# Swapping nanobody residues against a DUF3224 domain-containing protein

Target, a DUF3224 domain-containing protein: MSHQASGTFTVSITPVPPAEGAAADLHGRMTLSKTFHGGLTGTGEGEMLGSMGPNQSGAYVAMERVRGALDGHEGTFLLVHRGIMDRGAQDLSITVVPGSGTGALEGLVGVFHLTIADGEHRYVLDYTLPAE

Starting nanobody, numbered sequentially along the chain: EVQLVESGGGLVQPGGSLRLSCAASGFTLSDYSMSWVRQAPGKGLEWVSYINSDDGKTNYADSVKGRFTISRDNSKNTLYLQMNSLRAEDTASYYCARLDQDGPFYDVWGQGTLVTVSS

Predicted structure:
């Protein structure tokens, strides 16, 4: 049985300086930190790799660990991100990594949808859990 | 309309100093992490420095650490880069860029200001 959890989050994304001796390319690595509110509560912490230029074009991938509760089910899970921006148009895919759920979230499968409404970061997580 | 406009570039002798400004309009500067990025003639883009929107922490590329200082004046909605002890390798067009809150992209860029370090 599929379920939806929705809410908002805040996010901070921080560029990581290149490793010593590496070329100082434009932001090969970043970290992210989120705080979730609503049906999903808790925090997200992650690492990102990306390429970005002045033409509002680029791409990123990320791995994010979420710790908290999903509709009262406590545990952790991973989100995998793939984002592409092409001259300002975004194509973003965020999915629960299969097999990553722990605690009450074991067996979690889902797709995380981001919507910007009225300047807010809003999400809908479509998910399933075993024996639901 | 969201814009970033850099100024303060010019010709300077090695060992000299310049202060670059980046005036933001159409958004509140302090709501966004901001970076300085430079491009030497014929080279790719090089990240120089950034300031975090949430806690104001700063970070610098090794090549400029100890010589450059990023700062902002929220009352003027302006980002700064103080460049001291300038070297020939600092010659570049310098851009300010706004980090998108939704992803790891710089979604607004200025036009750039040229800094030339030469005897």
């Amino acid at each position: 049985m599929s379920h939806q959890a929705s809410g908002t989050f805040t996010v901070s994304i921080t560029p990581v300086p290149p490793a010593e001796g590496a070329a100082a390319d434009l932001h090969g690595r970043m970290t992210l930190s989120k705080t979730f509110h609503g049906g999903l509560t808790g925090t997200g912490e992650g690492e990102m790799l990306g390429s970005m230029g002045p033409n509002q074009s680029g791409a990123y991938v990320a791995m994010e660990r979420v710790r908290g509760a999903l509709d009262g089910h406590e545990g952790t899970f991973l989100l995998v991100h793939r984002g592409i921006m092409d001259r300002g148009a975004q194509d973003l895919s965020i999915t629960v990594v299969p097999g990553s759920g722990t605690g009450a979230l074991e067996g979690l499968v889902g797709v995380f949808h981001l919507t910007i409404a009225d300047g807010e970061h809003r999400y809908v997580l479509d998910y399933t859990l075993p024996a639901e | 309309e969201v814009q970033l406009v850099e100024s303060g570039g010019g010709l300077v002798q090695p060992g000299g100093s310049l202060r670059l400004s980046c005036a933001a309009s159409g958004f509140t500067l302090s709501d966004y992490s901001m970076s300085w990025v430079r491009q030497a003639p014929g080279k790719g883009l090089e990240w120089v420095s950034y300031i975090n929107s949430d806690d104001g922490k700063t970070n610098y590329a090794d090549s400029v650490k100890g010589r450059f200082t990023i700062s902002r004046d929220n009352s003027k909605n302006t980002l700064y880069l103080q460049m001291n002890s300038l070297r020939a390798e600092d010659t570049a067009s310098y851009y300010c860029a706004r980090l998108d809150q939704d992803g790891p992209f710089y979604d607004v860029w200025g036009q750039g200001t040229l800094v030339t370090v030469s005897s």

All structures and binding effects here come from computational prediction, not from laboratory measurement.

## 1. N59I and Q101R

The binder's Asn59, in CDR2, rests against target Pro17, while Gln101, in CDR3, hydrogen-bonds through its backbone to target His121. Swapping in N59I and Q101R renders the binder more potent in predicted binding, and this design becomes the parent sequence.

Both contacts persist, and binder Leu45 and Trp109 gain hydrogen bonds to the target backbone at Leu26 and Gly53. Isoleucine may suit the nonpolar proline ring better, though either swap could be responsible.

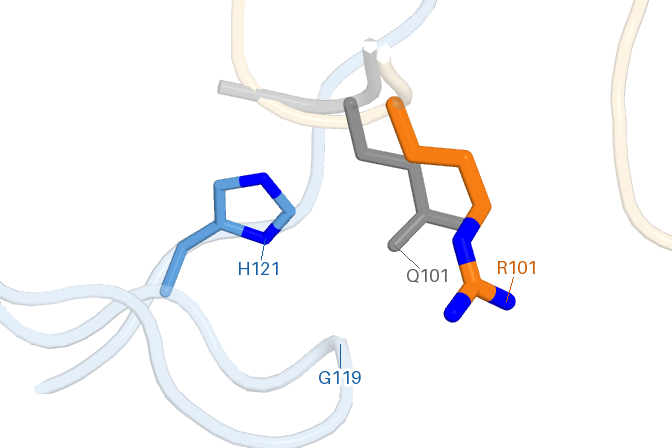
Q101R near target Gly119 and His121, with the old side chain gray, the new one orange and target residues blue. The close-ups each come from a single predicted structure, whose polar contacts are dashed; the description keeps to bonds found in a majority of the models.

## 2. D102F and F105R

In CDR3, Asp102 touches target Ile116 and hydrogen-bonds to His121, while Phe105 lies against target Met52, Gly58, Ala59, Tyr60 and Met85. In silico, the D102F/F105R variant's affinity declines relative to the parent sequence.

No reliable bound structure emerges. Placing a charge in Phe105's largely nonpolar site is one plausible cost.

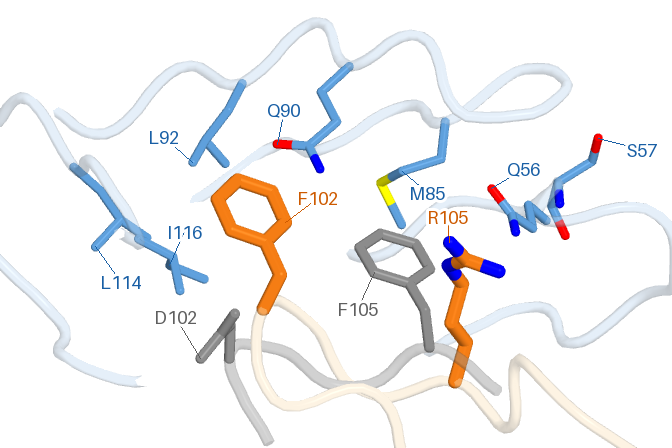
F105R and D102F, with target residues including Gln56, Met85, Gln90 and Ile116.

## 3. Y50R, D102Y and Y106Q

Binder Tyr50 covers target Thr14 and Pro15, Asp102 meets target Ile116 and His121, and Tyr106 leans on target Met52. All told, the Y50R/D102Y/Y106Q variant is predicted to bind far more weakly than the parent sequence.

Its placement is too uncertain to read contacts. Trading two aromatic rings for flexible polar side chains may sacrifice useful packing.

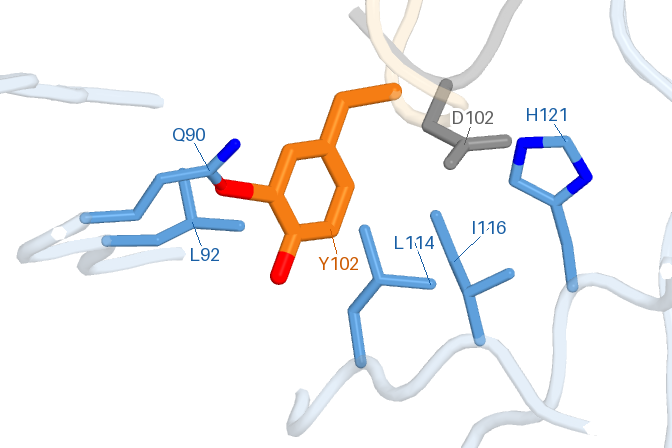
D102Y among target Gln90, Leu92, Leu114, Ile116 and His121.

## 4. R101M and Y106I

The backbone of binder Arg101 bonds to target His121, and Tyr106 contacts target Met52. The modelled complex with the R101M/Y106I variant holds together less tightly than that of the parent sequence.

The prediction does not settle on a binding geometry, so contacts cannot explain the decline.

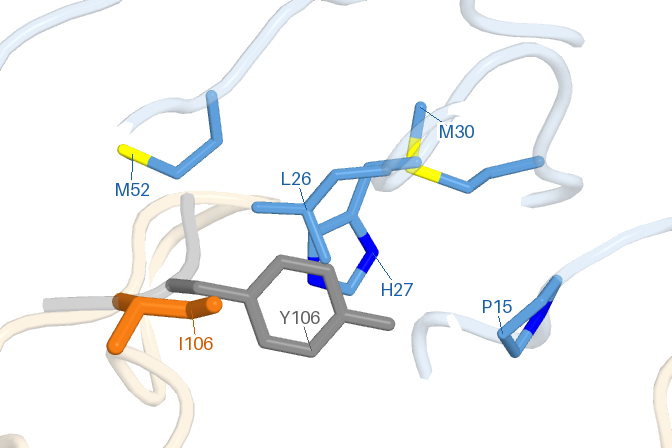
Y106I beside target Pro15, Leu26, His27, Met30 and Met52.

## 5. P104A and Y106L

Pro104 in CDR3 nestles against target Met30, Met48 and Tyr60, while Tyr106 touches target Met52. The binder with P104A and Y106L underperforms the parent sequence in predicted binding.

The new contacts are unresolved. Alanine offers less nonpolar surface than proline and frees the backbone, which may loosen the loop, but this pair does not separate the two swaps.

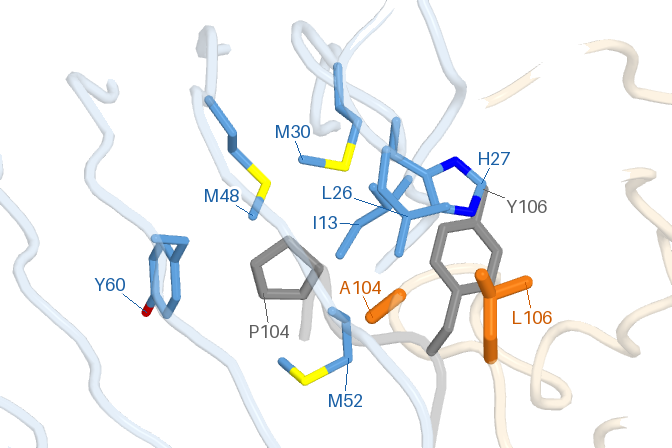
P104A and Y106L, with target residues including Met30, Met48, Met52 and Tyr60.

## 6. Y50W and D102E

Binder Tyr50 sits on target Thr14 and Pro15, and Asp102 engages target Ile116 and His121. Together, Y50W and D102E render the binder neither more nor less potent in the prediction, so the parent sequence stays.

Trp50 keeps the same partners, while Glu102 retains target Ile116 but loses His121. That side-chain hydrogen bond looks dispensable, unless tryptophan compensates for it.

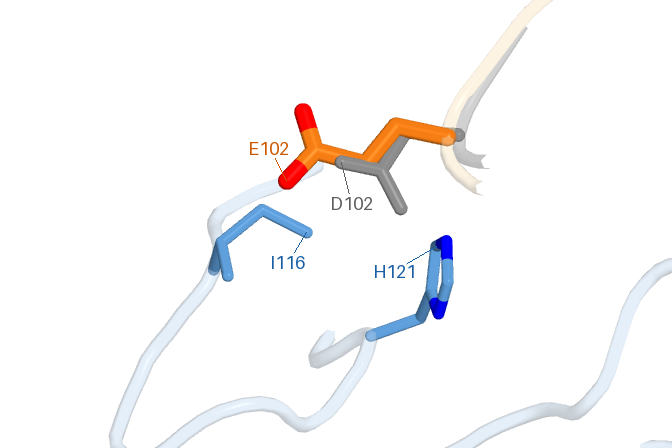
D102E next to target Ile116 and His121.

## 7. Y50F and D102I

The same binder residues change: Tyr50, over target Thr14 and Pro15, and Asp102, beside target Ile116 and His121. In silico, the Y50F/D102I variant's affinity improves over the parent sequence, and both swaps carry forward.

Phe50 preserves the ring's contacts without a hydroxyl. Ile102 gives up target His121 and rests on Ile116, a hydrophobic neighbour that probably suits an aliphatic side chain better than a carboxylate. Either swap may contribute.

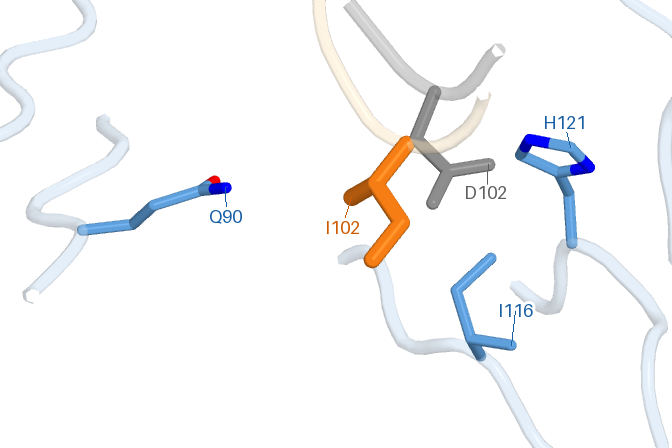
D102I near target Gln90, Ile116 and His121.

## 8. G103L and P104R

In CDR3, Gly103 only grazes target Ile13, whereas Pro104 fits against target Met30, Met48 and Tyr60. All told, the G103L/P104R variant is expected to bind more weakly than the parent sequence.

Leu103 reaches target Tyr60, Met85, Gln90 and Leu92, and Arg104 hydrogen-bonds to target His121. However, binder Leu45 loses target Leu26, and Ile59 loses target Pro17. The bulkier loop may gain its contacts by displacing the rest of the binder.

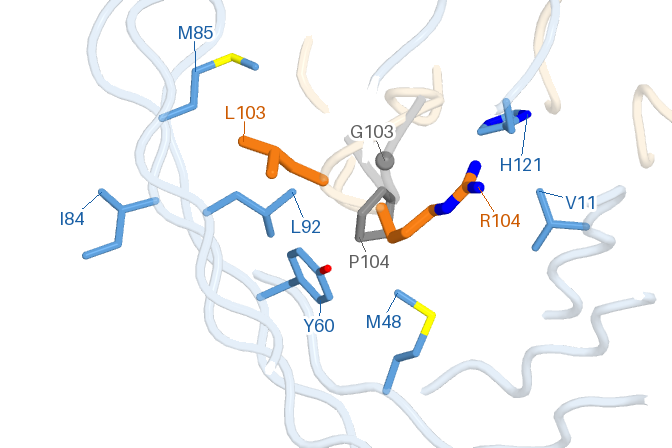
P104R and G103L, with target residues including Val11, Met48, Tyr60, Met85 and His121.

## 9. N52H and Y106V

Asn52 in CDR2 brushes target Ser12 and Thr14, and in the current parent sequence Tyr106 spans target Leu26, Met30 and Met52. The complex with the N52H/Y106V variant is computed to be less tight.

His52 hydrogen-bonds to both of its target neighbours, but Val106 reaches only target Met52, and binder Leu45 loses its backbone bond to target Leu26. Lost packing may outweigh the added polar bonds.

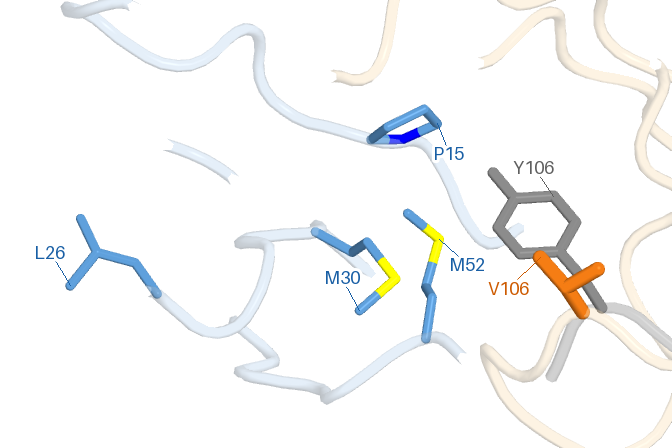
Y106V beside target Pro15, Leu26, Met30 and Met52.

## 10. F50N and Y106H

Binder Phe50 lies over target Thr14 and Pro15, and Tyr106 over target Leu26, Met30 and Met52. The binder with F50N and Y106H is predicted to underperform the parent sequence.

Asn50 keeps only target Pro15, and His106 merely skims target Leu26 and Met52. Framework Leu45 and Trp109 also lose interactions. Smaller, more polar side chains seem to cover these surfaces poorly.

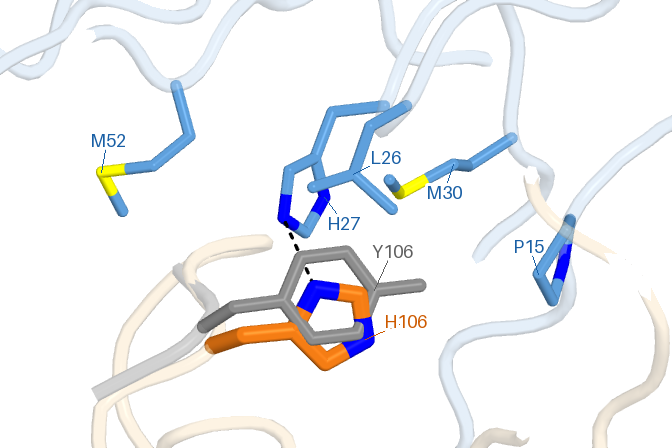
Y106H among target Pro15, Leu26, His27, Met30 and Met52.

## 11. N52D and D100G

Binder Asn52 makes glancing contact with target Ser12 and Thr14, as does Asp100 in CDR3 with target Gln90. N52D and D100G render the binder far more potent in modelled binding, giving a new parent sequence.

Asp52 only brushes target Ser12, and Gly100 has no stable partner. Binder Arg101 gains target Ile116 and Trp109 gains target Met52, while Leu45 and Trp109 release target Leu26. These contacts hardly explain so large a gain. Glycine may let CDR3 relax, or removing the charge there may help.

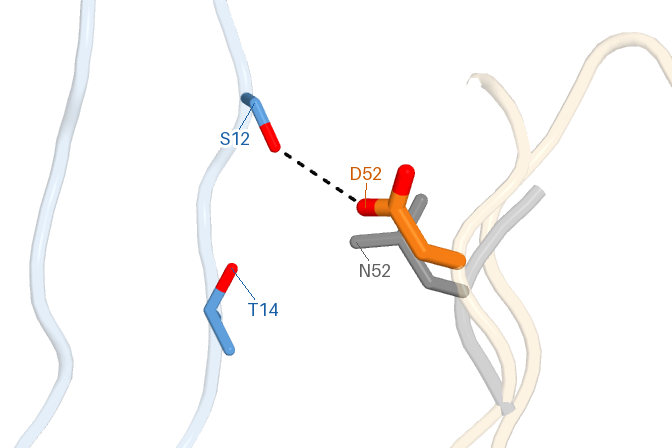
N52D near target Ser12 and Thr14.

## 12. F50S, D52G and P104N

Binder Phe50 covers target Thr14 and Pro15, Asp52 grazes target Ser12, and Pro104 meets target Met30, Met48 and Tyr60. In silico, the F50S/D52G/P104N variant's affinity falls far below that of the parent sequence.

No dependable arrangement is found. Replacing two nonpolar rings with small polar groups probably strips packing from both loops.

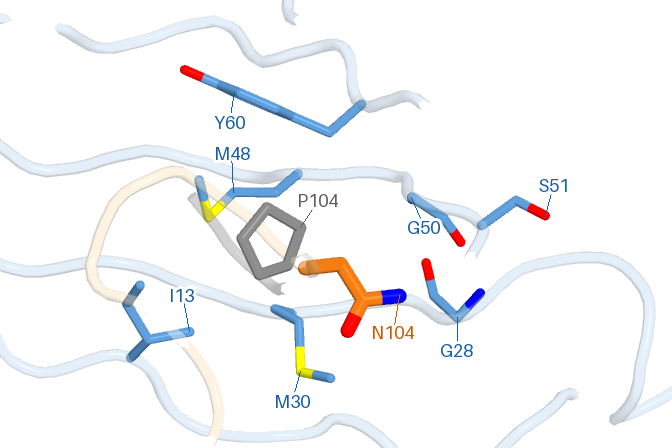
P104N, with target residues including Ile13, Met30, Met48 and Tyr60.

## 13. D54T and L99D

Asp54 in CDR2 lightly touches target Ser12, and Leu99 in CDR3 just reaches target Ile13. All told, the D54T/L99D variant is predicted to bind far more weakly than the parent sequence.

Both new residues keep those faint contacts. Despite some gains elsewhere, binder Trp47, Arg101 and Ile102 lose target Pro17, Ile116 and Gln90, respectively. A short carboxylate beside target Ile13 may shed water without gaining a bond in return.

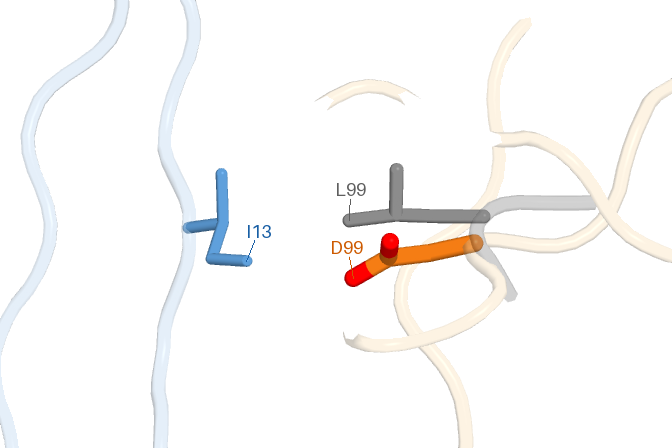
L99D next to target Ile13.

## 14. P104I and D107S

Binder Pro104 sits against target Met30, Met48 and Tyr60, and the backbone of Asp107 bonds to target Gln56. The modelled complex with the P104I/D107S variant is far less tight than that of the parent sequence.

The binder cannot be placed with confidence. Since isoleucine is also nonpolar, proline's shape and backbone constraint may be what matters, although D107S could share the blame.

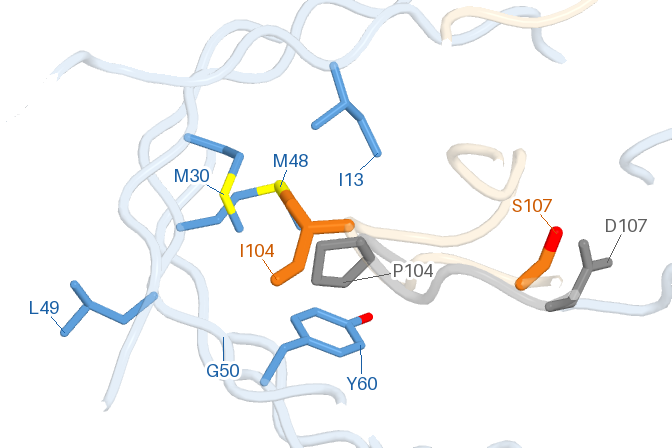
P104I and D107S, with target residues including Ile13, Met30, Met48 and Tyr60.

## 15. D52S and I102V

Binder Asp52 skims target Ser12, while Ile102 contacts target Gln90, Leu114 and Ile116. The binder with D52S and I102V roughly matches the parent sequence in predicted affinity and is not carried forward.

Ser52 has no lasting contact, but binder Asp54 now hydrogen-bonds to target Ser12. Val102 keeps target Gln90 and Ile116, suggesting that a smaller aliphatic group is tolerated.

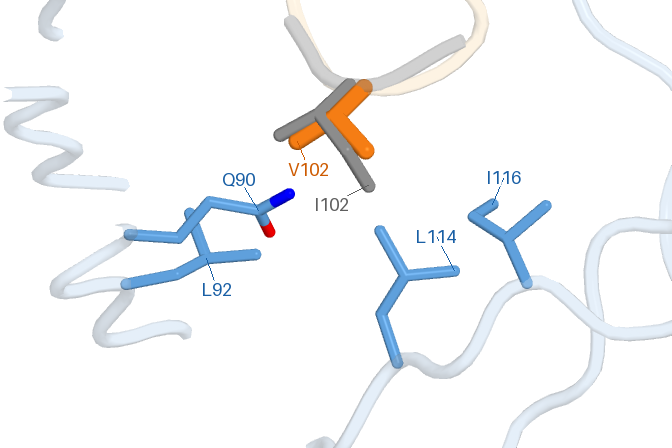
I102V among target Gln90, Leu92, Leu114 and Ile116.

## 16. R101H and Y106G

Binder Arg101 lies along target Ile116 and His121, bonding to the latter through its backbone, and Tyr106 rests on target Met52. R101H and Y106G render the binder far less potent than the parent sequence in computed binding.

His101 preserves arginine's contacts, but Gly106 scarcely reaches the target. Binder Ile102 loses target Gln90, and Asp107 loses its bond to target Gln56. The missing side chain at 106 is the likelier cause.

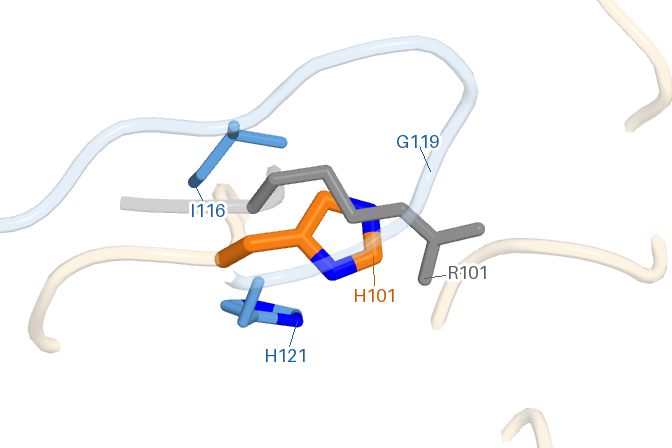
R101H beside target Ile116, Gly119 and His121.

## 17. K57A, L99Q and Y106L

Lys57 in CDR2 has no consistent target contact, Leu99 grazes target Ile13, and Tyr106 leans on target Met52. In silico, the K57A/L99Q/Y106L variant's affinity improves over the parent sequence, and all three swaps are kept.

Gln99 hydrogen-bonds to the backbone of target Ile13, Leu106 holds target Met52, and Ala57 stays uninvolved. Framework Val37 and Leu45 gain target Leu26, with Leu45 also reaching Pro54. Glutamine's longer, neutral side chain may satisfy the target strand where aspartate could not. Leucine's acceptance here also points toward P104A as the liability in design 5, though the backgrounds differ.

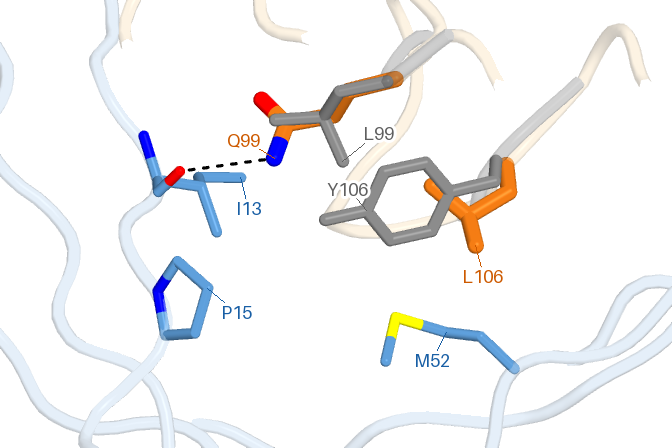
Y106L and L99Q near target Ile13, Pro15 and Met52.

## The resulting binder

Design 17 is the best overall, with a confidently modelled interface and far better predicted binding than the start. It carries Y50F, N52D, K57A, N59I, L99Q, D100G, Q101R, D102I and Y106L.

Final sequence: EVQLVESGGGLVQPGGSLRLSCAASGFTLSDYSMSWVRQAPGKGLEWVSFIDSDDGATIYADSVKGRFTISRDNSKNTLYLQMNSLRAEDTASYYCARQGRIGPFLDVWGQGTLVTVSS

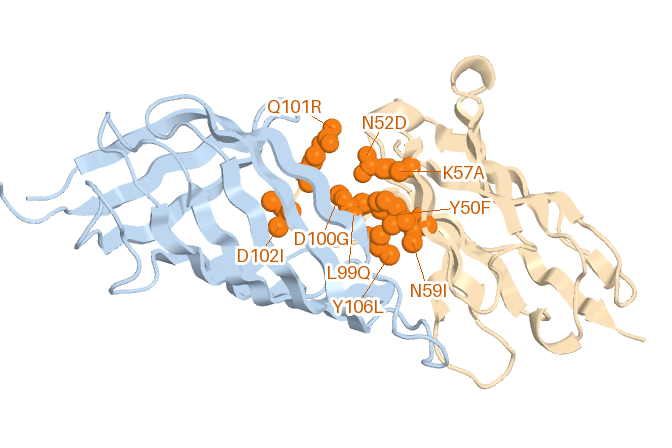
The final complex, with the target pale blue, the binder pale orange and side chains that differ from the start as orange spheres.

## What this target wants

The predictions favor a largely hydrophobic CDR3, although grouped swaps make each positional preference an inference. Binder Pro104 fits target Met30, Met48, Met52 and Tyr60, and every design replacing it fares worse. Binder Phe105 covers target Gly58 through Tyr60, Ile84 and Met85. Position 102 suits isoleucine or valine against target Ile116, and position 106 suits leucine or tyrosine against target Met52.

Around this core, the favored binder bonds Gln99 to the backbone of target Ile13 and the Arg101 backbone to target His121. Gly100 and Asp52 arrive together with the largest gain, and Asp52 ultimately bonds to target Ser12. An aromatic ring at binder position 50 covers target Thr14 and Pro15, while Ile59 meets target Pro17. The framework contributes too, with Trp47 on target Pro15, Pro17 and Ala24, and Val37, Leu45 and Trp109 around target Leu26.

The predictions disfavor designs with aspartate at binder position 99, arginine at 104 or 105, added bulk across 103 and 104, nonaromatic polar residues at 50, or glycine, β-branched residues, glutamine or histidine at 106. Extra hydrogen bonds do not appear to repay the loss of established packing.